# Fitting a minibinder to a helical face of a chorismate mutase domain

A glutamine sits in the middle of a helical face on a chorismate mutase domain-containing protein from the Microgenomates group. Its amide can both give and accept hydrogen bonds. To one side lie a histidine, a glutamate and a leucine, and to the other an aspartate, a second leucine and a tyrosine. The binder studied here is a helical miniprotein of 63 residues.

Target sequence: MSKVTNAIEKKRAEIDALNTQLVALIAKRIGVAKEIGELKKQEKIAVQDHEREHLVLTQARTDAALYNIDASYIEDVFRAIMKGARDVQK

Starting binder: SRAEDDKRVRAYIASVREEFERTGSLEKARKVGAYFARQLADKSERTRRLYARELARLEREMQ

The two are predicted to dock like this:
């Protein structure tokens, strides 16, 4: 086994740490979505806000380009995140 | 950095222009523009002012 294999293991450890942070941020985002959902129930506001979601996706695509990340990939990720957020508000 | 912030401002302005070109709607473009202004709230005063200036210029072009 080579020094390249050891370097790969170190990079995987970095990814593991990043994955932990990603899940924590998504969980925090879900918590905020639950709070918003309760406010929407109080005012009888629909769960899905298409205008809001368009703004979120527009920024996500723009930021992806700044980081040289495929915009369509980031859009798919954010659509999944937003679906999860909507589901906890139902 | 200053250069990263300038690149972000240019990308945001380009996206507001794209929204106008795609929809033909000044109202929709202004909503994207205002949303981006809020996302830049944690940036330097220089960066926020640069964005505001470039957005105003773009809005004049769109009218």
């Amino acid at each position: 086994m080579s020094k390249v294999t050891n370097a790969i293991e170190k990079k995987r450890a970095e990814i593991d740490a990043l994955n932990t942070q990603l899940v924590a941020l998504i969980a925090k985002r879900i918590g905020v979505a639950k709070e918003i959902g309760e406010l929407k129930k109080q005012e009888k506001i629909a769960v899905q806000d298409h205008e809001r979601e368009h703004l979120v996706l527009t920024q996500a695509r723009t930021d992806a380009a700044l980081y040289n990340i495929d915009a369509s990939y980031i859009e798919d990720v954010f659509r999944a995140i937003m679906k999860g957020a909507r589901d906890v508000q139902k | 950095s200053r250069a990263e912030d300038d690149k972000r401002v240019r990308a945001y302005i380009a996206s507001v222009r794209e929204e106008f070109e795609r929809t033909g709607s000044l109202e929709k473009a202004r909503k994207v523009g205002a949303y981006f202004a809020r996302q830049l709230a944690d940036k330097s005063e220089r960066t926020r002012r640069l964005y505001a200036r470039e957005l105003a210029r773009l809005e004049r072009e769109m009218q």

Nothing here is measured: the structures are computed, and each change in binding reflects how a structure prediction model rates that variant's interface.

The binder's first helix runs along target residues H54, Q59, T62, D63, L66 and Y67. Its second helix covers target E51, L55, T58 and the central Q59. Each variant is made from and compared with the parent, the best design up to that point. Mutations are always in the binder.

## 1. K7I/R22L/V32S

In the first helix, K7 rests against target L66 and R22 hydrogen-bonds to target H54. In the second, V32 lies on target L55. Replacing them together is expected to reduce affinity sharply.

The model cannot place this variant on the target with confidence, so its contacts are unknown. A polar serine is plausibly a poor partner for L55, but no single mutation can be blamed.

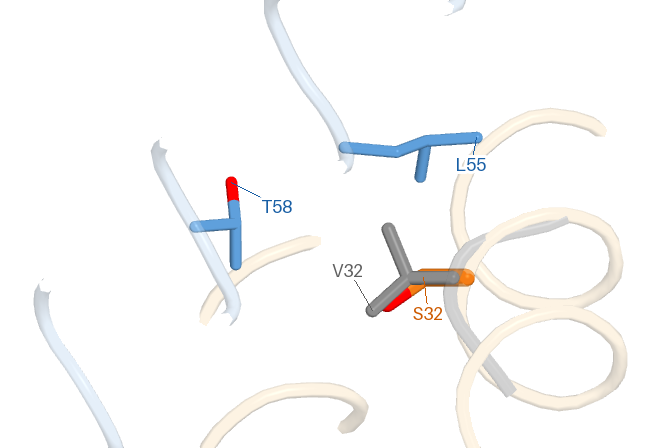
V32S beside target L55 and T58, with the old side chain in gray, the new one in orange and target residues in blue. In every panel, a dashed line is a polar contact in that particular model; the description keeps to bonds found in a majority of the models.

## 2. K7R/R22E/L50R

This variant alters K7, next to target L66, and R22, the partner of target H54, along with L50, a third-helix residue with no lasting target contact. Predicted binding is essentially unchanged, and the starting design remains the parent.

R7 only grazes L66, while E22 and R50 make no persistent contact. Either the lost interactions are modest or the mutations offset one another.

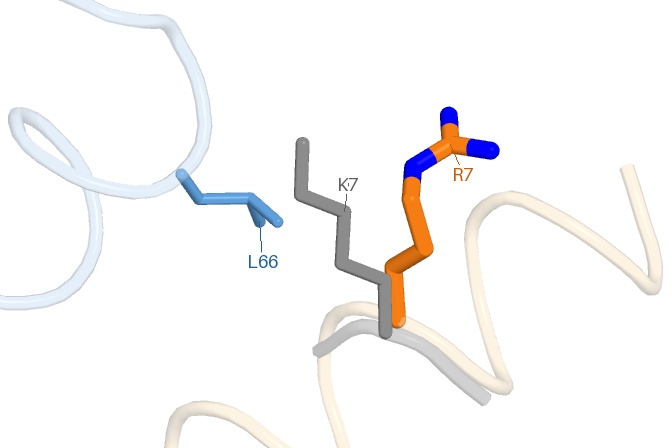
K7R shown with target L66.

## 3. R8Q/E19A/V32I

Binder R8 forms a salt bridge with target D63, lies against L66 and hydrogen-bonds to Y67. E19 both touches and hydrogen-bonds to target H54, and V32 meets target L55. The triple mutation is predicted to destabilize the complex severely.

No reliable binding arrangement emerges. Removing charged partners from both ends of the site could explain this, although the effect of I32 cannot be separated out.

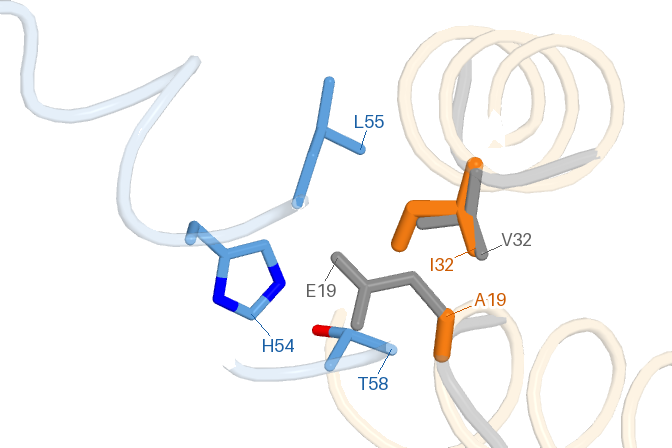
V32I and E19A near target H54, L55 and T58, with the variant superimposed on the parent's pose.

## 4. A11R

Binder A11 presents only a methyl group to target L66. With arginine in its place, predicted binding is weaker.

R11 reaches target T62 and A65 as well as L66, while binder V32 picks up T58 and F36 picks up T62. A broader interface is therefore not necessarily a better one. The likely cost is a charged group set against a largely nonpolar patch, with no acidic partner.

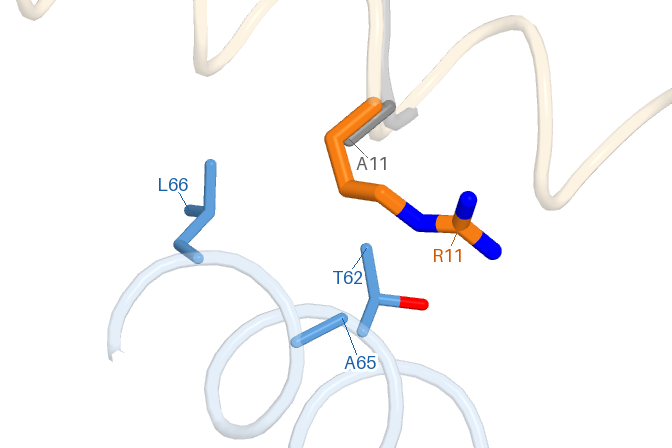
A11R among target T62, A65 and L66.

## 5. A11I

The same alanine beside target L66 now becomes isoleucine, which is nonpolar and branched at the β-carbon. The mutation is expected to reduce affinity.

I11 touches target T62 and L66 but not A65. Binder F36 gains T62, and V32 trades L55 for T58. Bulk close to the backbone may nudge the helices out of their original seating, which suggests that hydrophobicity alone is not enough here.

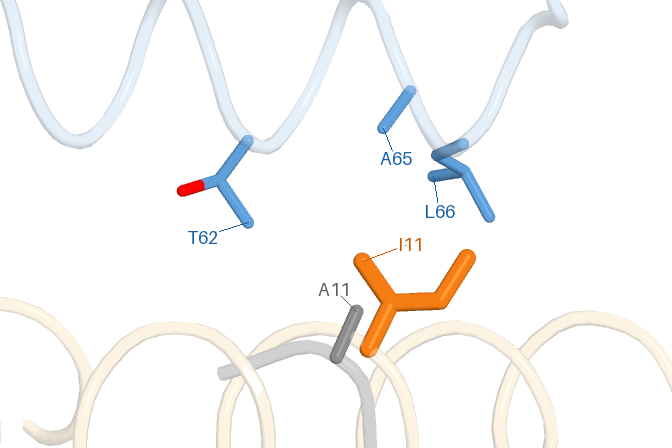
A11I with target T62, A65 and L66.

## 6. E19T/R22N/F36L

E19 and R22 are the binder's hydrogen-bonding partners for target H54, and F36 covers target T58 and Q59. Shortening these side chains is predicted to destabilize the complex.

Neither T19 nor N22 stays in contact with the target, and L36 keeps Q59 but not T58. The shorter residues probably lack the reach of the originals, though their individual costs are unresolved.

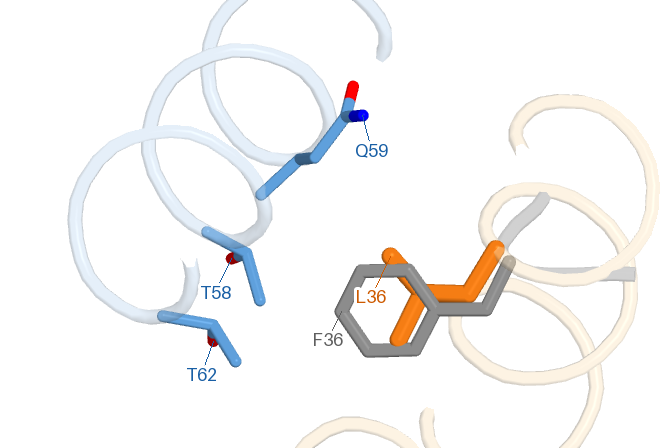
F36L facing target T58, Q59 and T62.

## 7. A11Q

Glutamine, polar but uncharged, replaces the binder alanine that touches target L66. Predicted binding is weaker than the parent's.

Q11 leans toward target T62 and A65 and gives up L66, while binder F36 again gains T62. The amide finds no hydrogen bond on the target, so the variant seems to exchange a nonpolar contact for an unsatisfied polar group.

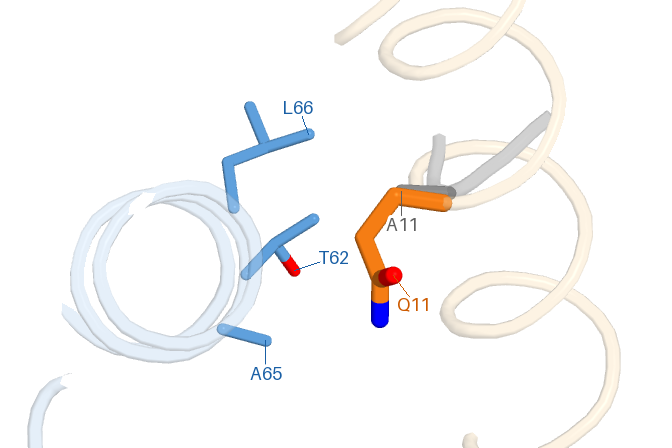
A11Q alongside target T62, A65 and L66.

## 8. G33A/Y35F/R57E

Binder Y35 lies across target L55 and Q59 and hydrogen-bonds to the latter. G33 in the second helix and R57 in the third have no regular contact with the target. Together the mutations are expected to reduce affinity.

F35 preserves the packing but, lacking a hydroxyl, loses the hydrogen bond. That is the most direct explanation, although A33 and E57, still out of contact, could act through the binder's fold.

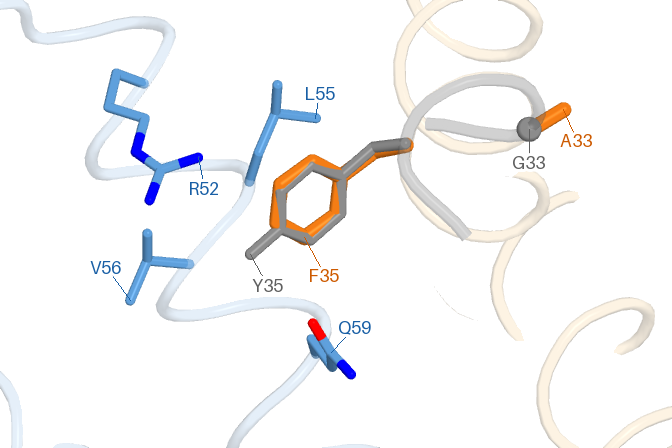
Y35F and G33A with target R52, L55, V56 and Q59.

## 9. K31E/V32A/F36Y

These mutations all fall in the second helix, where K31 forms a salt bridge with target E51, V32 touches L55, and F36 sits over T58 and Q59. Predicted binding is much weaker.

E31 puts a negative charge near E51, A32 scarcely reaches L55, and Y36 retains only Q59. Binder Y12 gains packing on Q59, but binder R38 now approaches the similarly charged target R52. Repulsion and thinner packing probably both contribute.

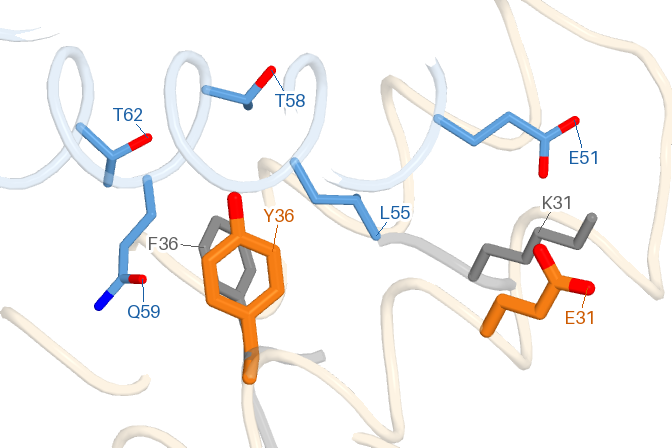
F36Y and K31E with target E51, L55, T58, Q59 and T62.

## 10. E19K

Binder E19 lies against target H54 and hydrogen-bonds to it. Reversing its charge is predicted to destabilize the complex greatly.

K19 still makes both kinds of contact with H54, yet binder R22 loses its hydrogen bond to that histidine and V32 loses target L55. The local contacts do not explain so large an effect. A carboxylate may suit the imidazole better, or a lysine next to R22 may crowd positive charge and shift the binder.

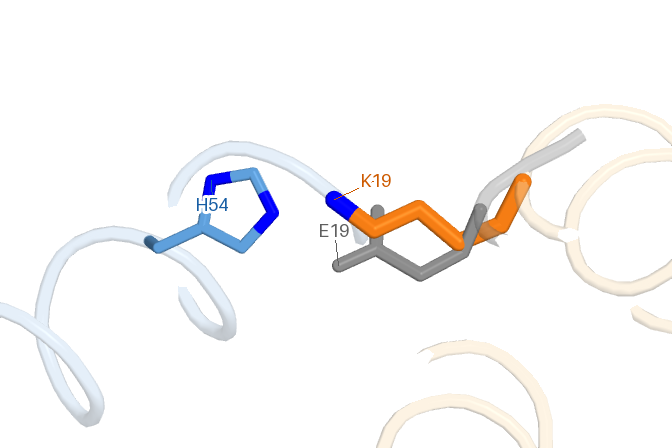
E19K beside target H54.

## 11. R8N

Binder R8 spans target D63, L66 and Y67. Exchanging it for the short, neutral asparagine is expected to reduce affinity substantially.

N8 keeps only the contact with L66. The salt bridge to D63 and the hydrogen bond to Y67 both disappear. Because this mutation stands alone, it argues that arginine's length and charge anchor this end of the interface, and it may account for part of the loss in variant 3.

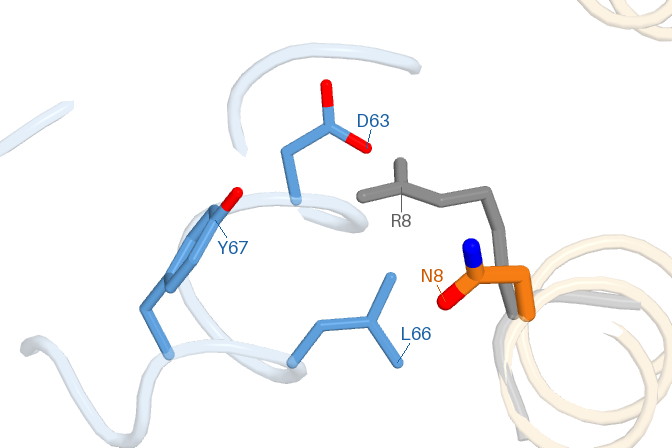
R8N with target D63, L66 and Y67.

## 12. Y35I

Isoleucine replaces the binder tyrosine that covers target L55 and Q59 and hydrogen-bonds to Q59. Predicted binding is far weaker.

I35 still touches both residues but offers no hydrogen bond. Binder Y12 also loses its bond to Q59, and V32 leaves L55, while F36 gains T62. The loss exceeds that of the variant containing F35, suggesting that the ring, as well as the hydroxyl, helps organize the center of the interface.

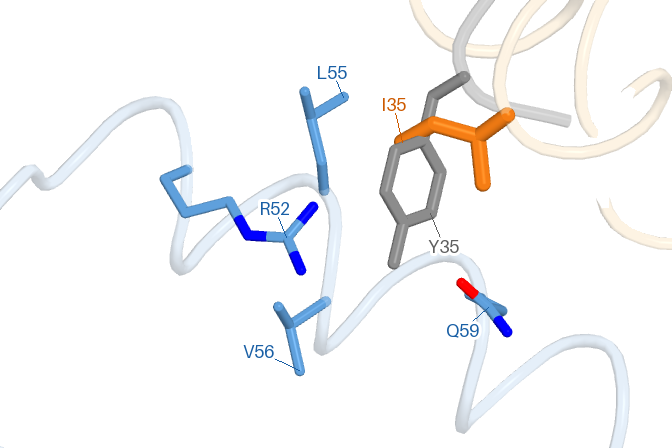
Y35I near target R52, L55, V56 and Q59.

## 13. V32L

Binder V32, whose target contact is L55, is lengthened by one carbon to leucine. This is predicted to stabilize the complex, and the variant becomes the parent.

L32 touches target L55 and T58 together, whereas valine tends to lose L55 when other positions change. Leucine's extra reach probably fills the space between them. Serine, isoleucine and alanine appear here only alongside other mutations, so their own effects remain uncertain.

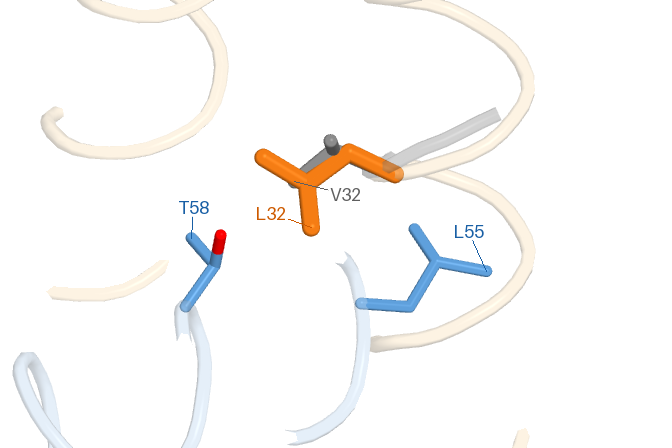
V32L with target L55 and T58.

## 14. A11L

In the parent carrying L32, the alanine next to target L66 becomes leucine. The mutation is expected to enhance affinity and is carried forward.

L11 covers target A65 and L66. Binder E4 also joins the interface, touching L66 and Y67 and hydrogen-bonding to Y67. Leucine branches farther from the backbone than isoleucine and lacks the polar tips of arginine and glutamine. Unlike those three, it stays clear of T62, which may allow better seating. They were tested with V32, however, so the comparison is imperfect.

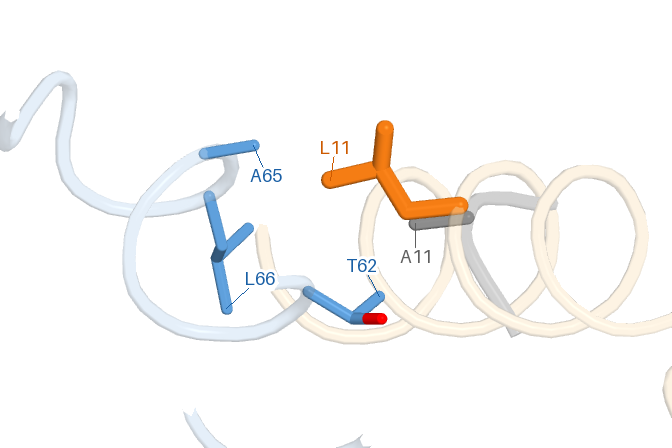
A11L among target T62, A65 and L66.

## 15. R22E

Binder R22, which hydrogen-bonds to target H54, is changed to glutamate, this time on its own. Predicted binding is weaker, and the parent keeps its arginine.

E22 makes no sustained contact with the target. The lost hydrogen bond may matter, as may a second negative charge beside binder E19. The same mutation carries no net cost in variant 2, so its effect seems to depend on the surrounding sequence.

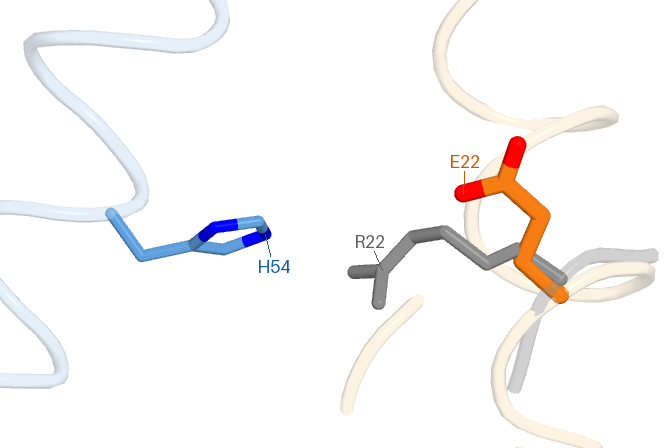
R22E shown with target H54.

## 16. E4F/L11Y/R22T

In the parent, E4 touches target L66 and Y67 and hydrogen-bonds to Y67, L11 covers A65 and L66, and R22 bonds to H54. The combination is predicted to stabilize the complex and is adopted.

F4 keeps the packing on L66 and Y67 without the hydrogen bond, Y11 lies on A65 and L66, and binder S15 adds packing against target T62. T22 has no lasting target contact, so the bond from this position to H54 is dispensable in this setting. The aromatic rings plausibly cover the L66 patch more fully, but no mutation can be credited individually.

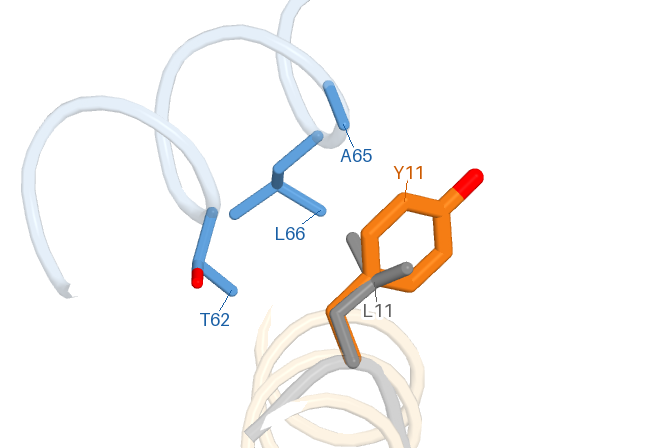
L11Y with target T62, A65 and L66.

## The resulting design and what the target favors

Variant 16 is the best design overall. It differs from the start by E4F/A11Y/R22T/V32L, its interface is modelled with confidence, and its predicted binding is much stronger than the starting binder's.

Final binder: SRAFDDKRVRYYIASVREEFETTGSLEKARKLGAYFARQLADKSERTRRLYARELARLEREMQ

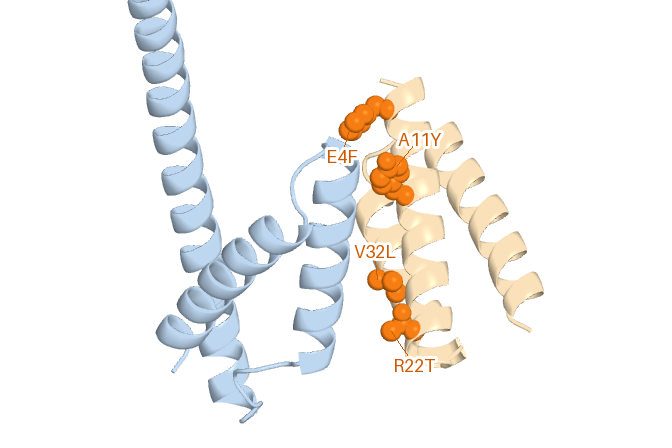
The whole final complex, with the target in pale blue, the binder in pale orange and the side chains that differ from the start as orange spheres.

The predictions favor a polar framework with well-fitted nonpolar packing on either side. Binder R8 pairs with target D63, E19 with H54, and Y35 with Q59 and L55, and replacing each alone brings a large predicted loss. Binder K31 opposite E51 and F36 over Q59 also appear worth keeping, though they are tested only in combinations. Y12, S15 and Q39 contact the center of the site but are never varied.

For packing, the predictions favor leucine at binder position 32, spanning target L55 and T58, and leucine at position 11, over A65 and L66. Tyrosine at 11 serves in the best design, accompanied by phenylalanine at 4 and threonine at 22. They disfavor arginine, glutamine or β-branched isoleucine at 11, a short neutral residue at 8, lysine at 19, isoleucine at 35 and, in some backgrounds, glutamate at 22. An acid facing target E51 is probably also best avoided.